A leucine on one of the target's helices lies where the two chains of an antibody Fv meet, touched by loops from both. The target is a DUF5615 domain-containing protein from Bacteroidota, and the sequence here may be just one domain of it.

Target sequence: MIALLFDENIHNGIIRAIRLRNPEIDILRVQDTLLKGKPDEAVLEYALQNRRVLITHDLNSIPPLLTHMHSQGKEHHGVVFVPTSLPIGQVIDDLILFAITGEPEDLKNQALYLPL

Starting Fv: VH: QVQLVQSGAEVKKPGSSVKVSCKASGGSISDFMVSWVRQAPGQGLEWMGWIFRRIGITNYAQKFQGRVIITADESSNTAYMELNSLKSEDTAVYYCAKETLERSTGPGLIFLFWMDIWGQGTMVTVSS VL: DIVLTQTPLSLPVSLGDQASISCRSSQSVVYGNIPLPFHWYLQKPGQSPKLLIYKVSDRFSGVPDRFSGSGSGTDFTLKISRVEAEDLGVYFCSQVGHRFTYTFGAGTKLELK

A model of the two together, with the target as the first chain:
Amino acid sequence: MIALLFDENIHNGIIRAIRLRNPEIDILRVQDTLLKGKPDEAVLEYALQNRRVLITHDLNSIPPLLTHMHSQGKEHHGVVFVPTSLPIGQVIDDLILFAITGEPEDLKNQALYLPL
Amino acid sequence: QVQLVQSGAEVKKPGSSVKVSCKASGGSISDFMVSWVRQAPGQGLEWMGWIFRRIGITNYAQKFQGRVIITADESSNTAYMELNSLKSEDTAVYYCAKETLERSTGPGLIFLFWMDIWGQGTMVTVSS
Amino acid sequence: DIVLTQTPLSLPVSLGDQASISCRSSQSVVYGNIPLPFHWYLQKPGQSPKLLIYKVSDRFSGVPDRFSGSGSGTDFTLKISRVEAEDLGVYFCSQVGHRFTYTFGAGTKLELK
Repeated sequence: MIALLFDENIHNGIIRAIRLRNPEIDILRVQDTLLKGKPDEAVLEYALQNRRVLITHDLNSIPPLLTHMHSQGKEHHGVVFVPTSLPIGQVIDDLILFAITGEPEDLKNQALYLPL
Repeated sequence: QVQLVQSGAEVKKPGSSVKVSCKASGGSISDFMVSWVRQAPGQGLEWMGWIFRRIGITNYAQKFQGRVIITADESSNTAYMELNSLKSEDTAVYYCAKETLERSTGPGLIFLFWMDIWGQGTMVTVSS
Repeated sequence: DIVLTQTPLSLPVSLGDQASISCRSSQSVVYGNIPLPFHWYLQKPGQSPKLLIYKVSDRFSGVPDRFSGSGSGTDFTLKISRVEAEDLGVYFCSQVGHRFTYTFGAGTKLELK
């Protein structure tokens, strides 16, 4: 089972729905940590240290950052990109499937784009 | 190993409904996806939908959306497929199948599914 | 919607022949060269379908090594190096699409001449 870290821009309705349907999924929001307002690099470092996969809408700035980190030999614990055009019900279903059926290290140093 | 045993053959009139059962043994029905596939006499395979009881997700083929209801009962370890508003064209053998999930690493992460265990099939005949 | 086109629909053979069945997909599910959600099933007369080949080329447990699968992009092939009587039946290709939906080809009947 994969622990999730939700970026600040992810709709709280998604988080509420996952918690209601599958409360066993370990969820943390960036805004509920010391990372509130911190740059993406700090968020990715926190996620690595805590073995969490980052869930984000930021398809523009995070992919180049991952490429840059890779060129420097820096690791991350995985990122799931959620397009804003994806229906909310499909996002919820895909994230539940991902978290429950995945293993903690499955997405280390990799990216996954929804939909599944 | 998981085994799937289906309910017996049924004869139905047009406009009625049928509910086919698929009982699992050797594993919990909630722990895997169960698909339903039908085959009209002399025809190919047609996927109808699946249920993953543990995560609370069902998905239906567009052709059957609104007519098919797929459920699973954990206490009886049984999945069900109900098809409503039957027509003669719904005459077929109906199969349940267990899917296996594998996570494949490559560029990214890919979830892969295949139907590895099938029930024996249930003949449903729709005639006036 | 994915459409799978199998050819041929009927394949008459003699025992010991090599057989080849083609399946073409209307679209690739996996972007690039690895169309992993592609499978082959065999249905013998009076039986349920059974998984034969999964992930393009992997033989399922108990499947003899005379069966081989290959393909990339939208074009996939199942080969039988030496047909035996137990291989007769209908072969279906399958692709798993968006939201884990299934599409089947129309089937290829492998039968004796």

Every structure and every effect on binding described here is a computer prediction, with nothing measured. H: and L: mark the antibody's heavy and light chains, numbered sequentially along each, and residues without a prefix belong to the target.

That leucine is L97. In the starting model, CDR-H2 covers it and its neighbours D93, I96, I100 and T101. CDR-H3 reaches F98 and the loop from G102 to Q110, while CDR-L3 meets Q90, D93, L97 and L116. Each mutant is compared with the parent sequence, meaning the best design up to that point.

Q: What happens with R to N at position H:54 and G to E at position H:56?

A: The mutant ranks worse. In CDR-H2, H:R54 lies against I100 and makes a backbone hydrogen bond to N22, whereas the shorter asparagine only grazes N22. Position H:56 just brushes R21 either way. L:R99 gains a backbone bond to L116, but the lost arginine contacts may matter more, though the two mutations cannot be separated.

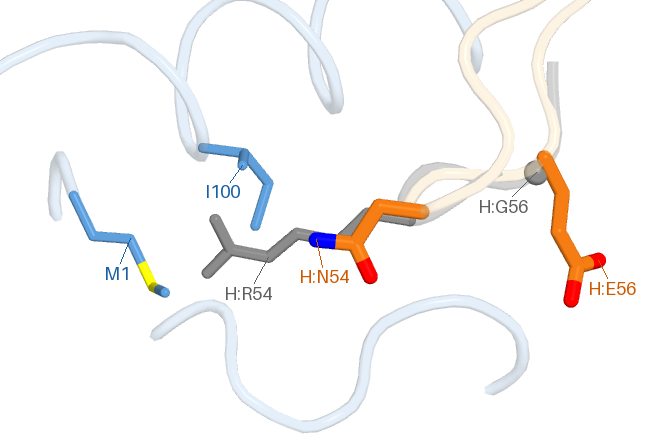
R to N at position H:54 and G to E at position H:56 near M1 and I100, with old side chains gray, new ones orange and target residues blue. Throughout, dashed lines are the polar contacts of just the one model drawn; the description keeps to bonds found in a majority of the models.

Q: How does T to N at position H:105 fare?

A: It scores below the parent sequence. This CDR-H3 threonine lightly touches D106, and asparagine keeps no stable contact. H:R103 also loses touch with G102, while L:R99 gains a salt bridge to D94. Such small shifts do not clearly explain the drop.

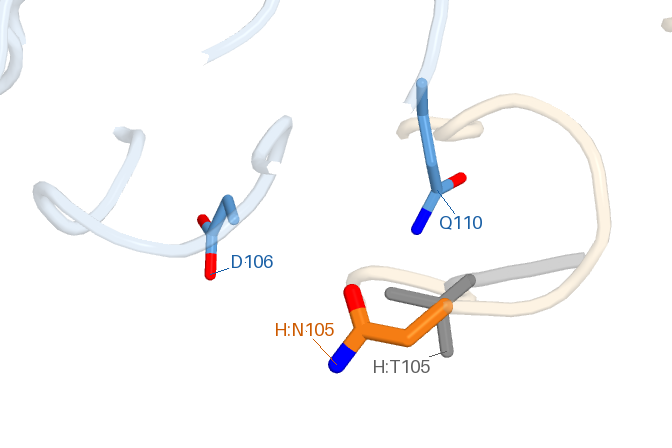
T to N at position H:105, with D106 and Q110.

Q: What about I to F at position H:55 with G to L at position H:106?

A: The modelled interface deteriorates sharply, and the antibody can no longer be placed reliably. H:I55 normally nestles against I96, L97 and I100, its backbone bonded to R21, while H:G106 skims Q110. Both replacements add bulk, so crowding at either site is plausible.

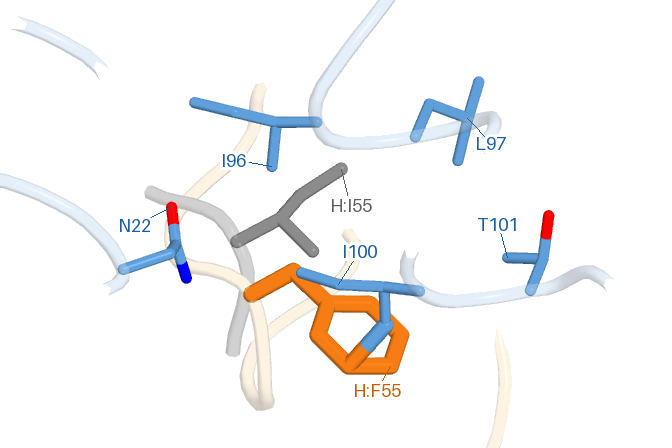
I to F at position H:55, with N22, I96, L97, I100 and T101.

Q: What does R to V at position L:99 do?

A: It is predicted to be very harmful, leaving no dependable binding mode. This CDR-L3 arginine rests on Q90 and forms a salt bridge with D93. Valine has neither its reach nor its charge, which probably both suit this polar, acidic stretch of helix.

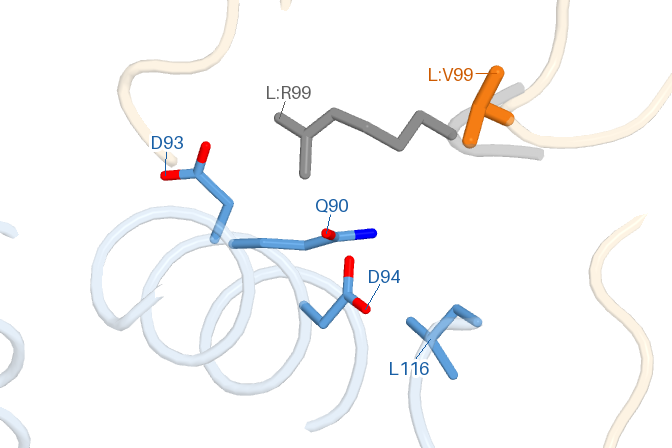
R to V at position L:99, with Q90, D93, D94 and L116.

Q: And F to D at position H:52 together with I to Y at position H:55?

A: The pair is far inferior by the score, and its placement is uncertain. H:F52 covers L97 and T101, next to the nonpolar contacts of H:I55. Aspartate would bring charge to a greasy surface and tyrosine would need more room, so either could be responsible.

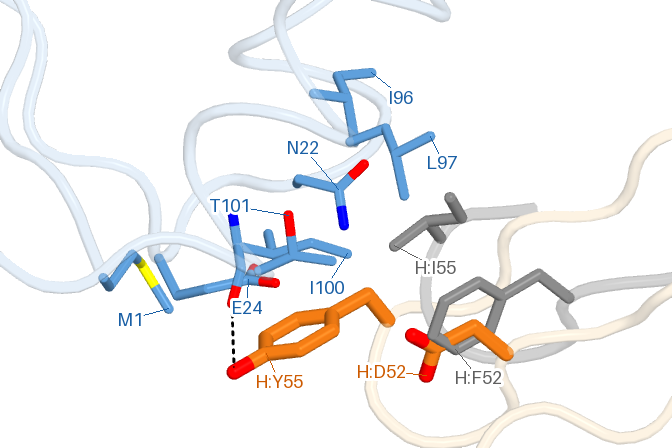
F to D at position H:52 and I to Y at position H:55, with target residues including I96, L97, I100 and T101.

Q: Where do R to H at position H:54 and I to V at position H:57 leave the design?

A: Far below the parent sequence, without a trustworthy model of the complex. H:R54 contacts N22 and I100, and H:I57 leans on D93. Both replacements are shorter and may fall short of those partners, but neither is tested alone.

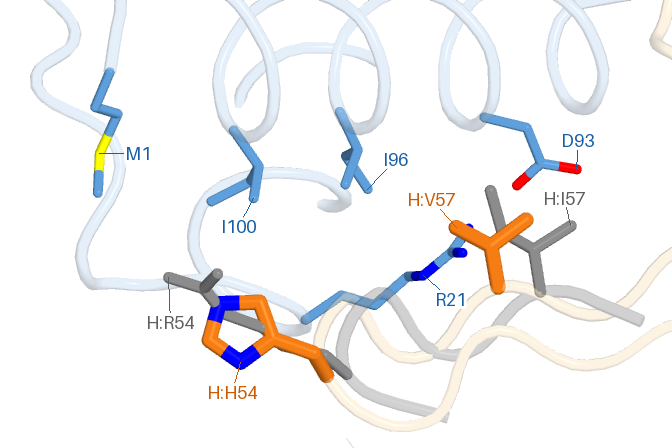
R to H at position H:54 and I to V at position H:57, with M1, R21, D93, I96 and I100.

Q: What is the effect of G to Y at position H:108?

A: The mutant ranks worse, and its position on the target is in doubt. H:G108 hydrogen bonds to Q110 through its backbone. Glycine permits close approaches and unusual backbone angles, and a tyrosine may obstruct either.

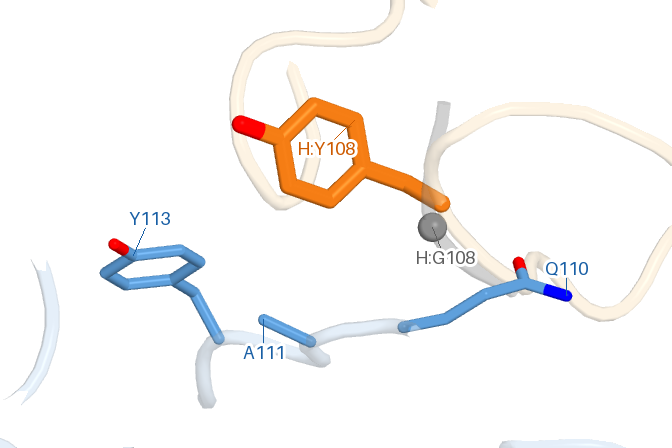
G to Y at position H:108, with Q110, A111 and Y113.

Q: What comes of R to M at position L:99 plus F to M at position L:100?

A: The mutant is much inferior by the score, with no reliable docking. Methionine cannot reproduce the salt bridge from L:R99 to D93, and it is more flexible than the L:F100 ring that sits against L97 and L116. Replacing the arginine alone is already costly, so the ring's share is unclear.

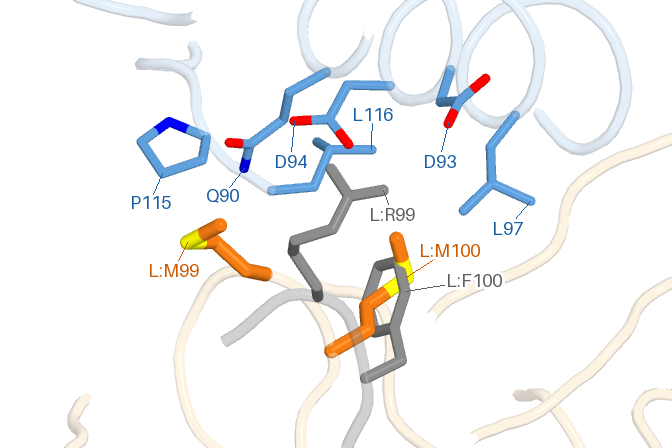
R to M at position L:99 and F to M at position L:100, with target residues including Q90, D93, L97 and L116.

Q: How about R to Y at position H:54 with F to L at position L:100?

A: This combination ranks far worse and yields no convincing complex. A rigid ring replaces the flexible arginine beside N22 and I100, while a smaller side chain faces L97 and L116. Either could spoil the fit.

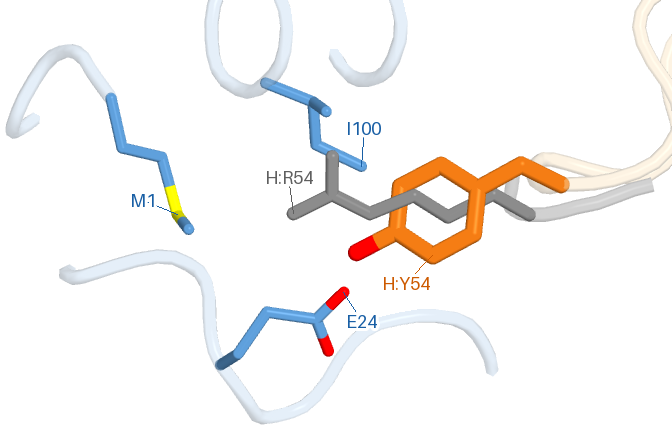
R to Y at position H:54, with M1, E24 and I100.

Q: What follows from I to V at position H:55 and H to N at position L:98?

A: The modelled interface improves, and this mutant becomes the parent sequence. H:V55 keeps the backbone bond to R21 and the contacts with I96, L97 and I100. Position L:98 has no lasting target contact before or after. H:F111 now reaches L97, while H:R103 eases away from E103 and D106, and H:L109 from D106. The smaller valine may let the loops settle differently, but the credit belongs to the pair.

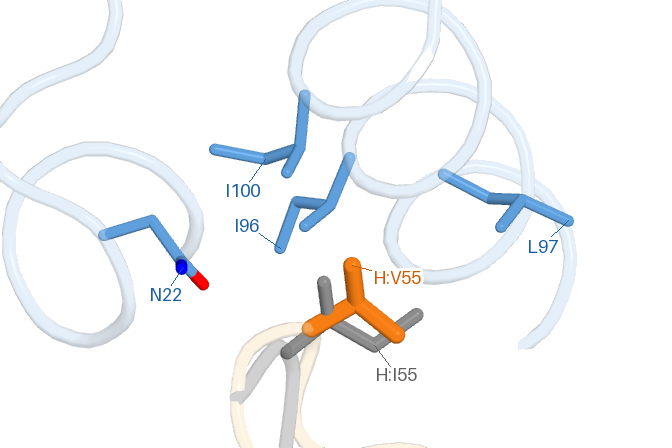
I to V at position H:55, with N22, I96, L97 and I100.

Q: What does G to R at position H:106 change?

A: It is predicted to be harmless, ranking about level, and is not kept. In the current parent sequence, H:G106 makes a backbone hydrogen bond to Q110. Arginine finds no consistent partner, the bond from H:G108 to Q110 disappears, and H:F111 leaves L97. A new contact between H:L109 and L107 may compensate.

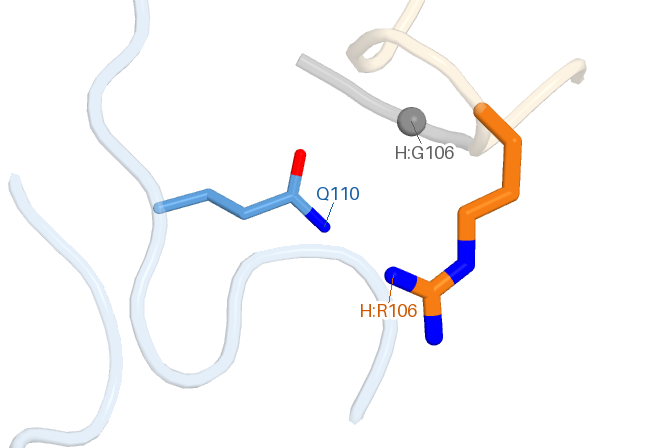
G to R at position H:106, with Q110.

Q: How does the design respond to L to P at position H:109?

A: It scores far below the parent sequence. H:L109 rests against F98, and proline loses that contact. H:G108 releases Q110 and H:F111 releases L97, while new contacts link H:T105 to Q110, H:I110 to L112 and L:R99 to D94. Proline probably reshapes CDR-H3 as well as removing a hydrophobic anchor.

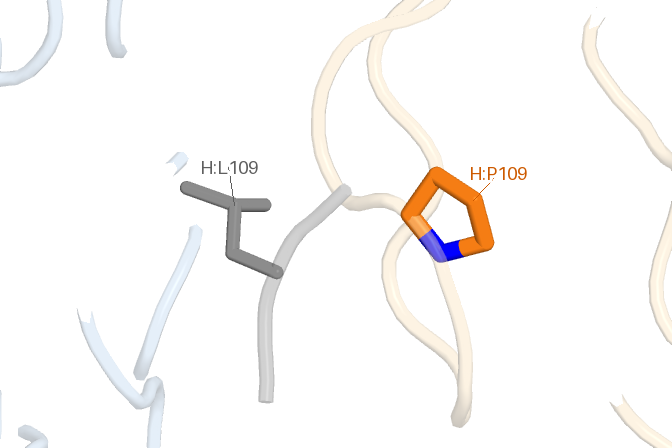
L to P at position H:109, with the old binder overlaid on the new pose and no target residue near enough to draw.

Q: And G to D at position H:106?

A: The mutant is inferior by the score. Aspartate holds no target contact, and both H:106 and H:G108 lose their backbone bonds to Q110. Arginine gives up the same bonds at no evident cost, so the difference may be charge, since this target loop carries the acidic E103 and D106.

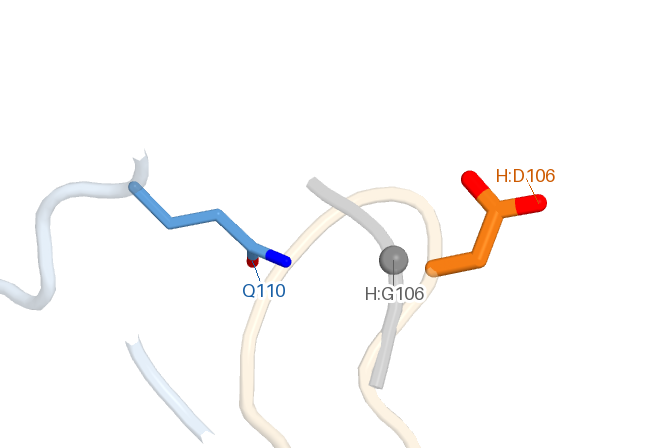
G to D at position H:106, with Q110.

Q: What happens with V to A at position H:55?

A: The mutant is superior by the score and takes over as the parent sequence. Alanine retains the backbone bond to R21 but gives up the contacts with I96, L97 and I100, and H:F111 slips off L97. Lost contacts do not explain a gain. Perhaps space is tight here, which would also fit the poor showing of the mutants with aromatic residues at this position.

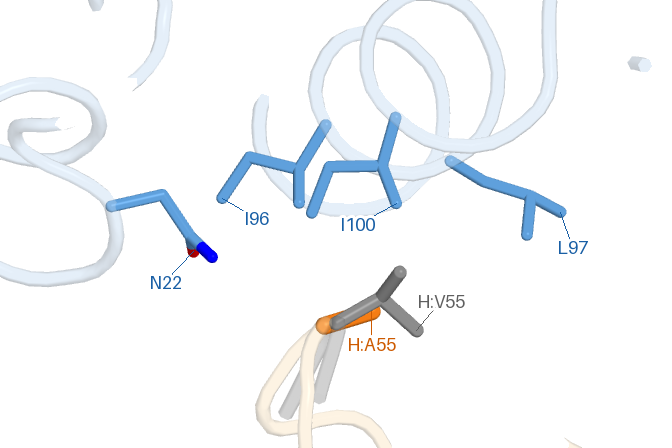
V to A at position H:55, with N22, I96, L97 and I100.

Q: What about A to D at position H:55 with R to T at position L:99?

A: Together they are predicted to be very harmful, and no credible pose emerges. H:A55 bonds to R21 beside a nonpolar patch, an awkward place for a charge. L:R99 now rests on Q90, which threonine may be too short to reach. Either mutation could account for the result.

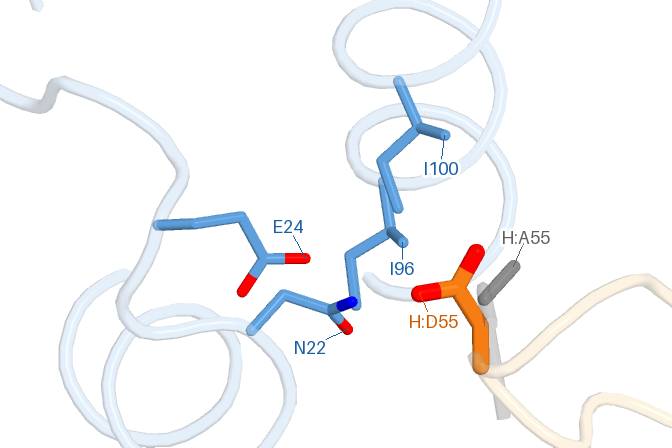
A to D at position H:55, overlaid on the earlier design's pose, with N22, E24, I96 and I100.

Q: What is the result of F to S at position H:52?

A: It ranks about the same, so the parent sequence stays. The ring covers L97 and T101, whereas serine only skims L97. Its neighbours seem to compensate, as H:A55 reaches I100 and H:I57 reaches I96 and L97. Meanwhile H:R54 loses its bond to N22, and H:R103 its hold on T101.

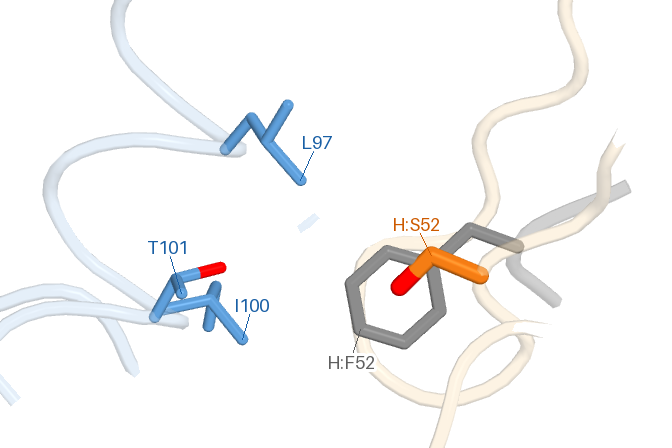
F to S at position H:52, with L97, I100 and T101.

The best design overall carries I to A at position H:55, reached by way of valine, and H to N at position L:98. It ranks far better than the start, and its predicted interface is moderately confident.

Final Fv: VH: QVQLVQSGAEVKKPGSSVKVSCKASGGSISDFMVSWVRQAPGQGLEWMGWIFRRAGITNYAQKFQGRVIITADESSNTAYMELNSLKSEDTAVYYCAKETLERSTGPGLIFLFWMDIWGQGTMVTVSS VL: DIVLTQTPLSLPVSLGDQASISCRSSQSVVYGNIPLPFHWYLQKPGQSPKLLIYKVSDRFSGVPDRFSGSGSGTDFTLKISRVEAEDLGVYFCSQVGNRFTYTFGAGTKLELK

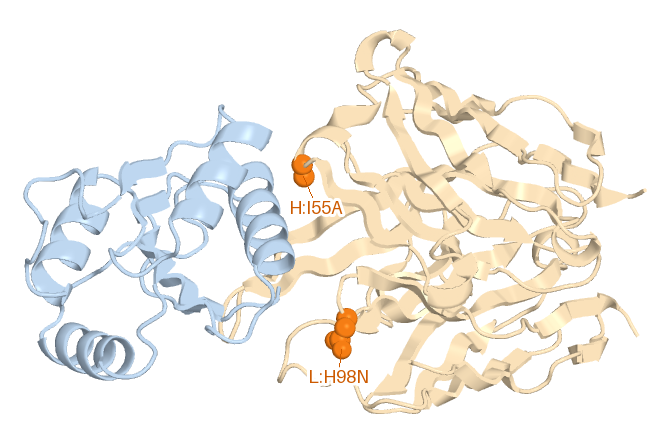
The final complex, with the target pale blue, the binder pale orange and side chains that differ from the start as orange spheres.

The predictions favor a binder that covers the target's nonpolar surface without crowding it. H:L109 and H:F111 supply hydrophobic side chains for F98, while H:F111 and L:F100 meet L116, and L:F100 also covers L97. Position H:55 does best with a small alanine, its backbone bonded to R21. The ring at H:52 appears dispensable, at least with that alanine present.

Around this centre, the models favor long, basic side chains. L:R99 beside Q90 has the clearest support, although its salt bridge to D93 is absent from the final model. H:R103 pairs with D106 and the backbone of T101 but is never mutated, and the case for H:R54 at N22 and I100 rests on double mutants.

The changes to avoid are proline at H:109, tyrosine at H:108, aspartate at H:106, asparagine at H:105 and loss of the arginine at L:99. Aromatic or acidic residues at H:55 also look unfavorable, though they appear only alongside other mutations.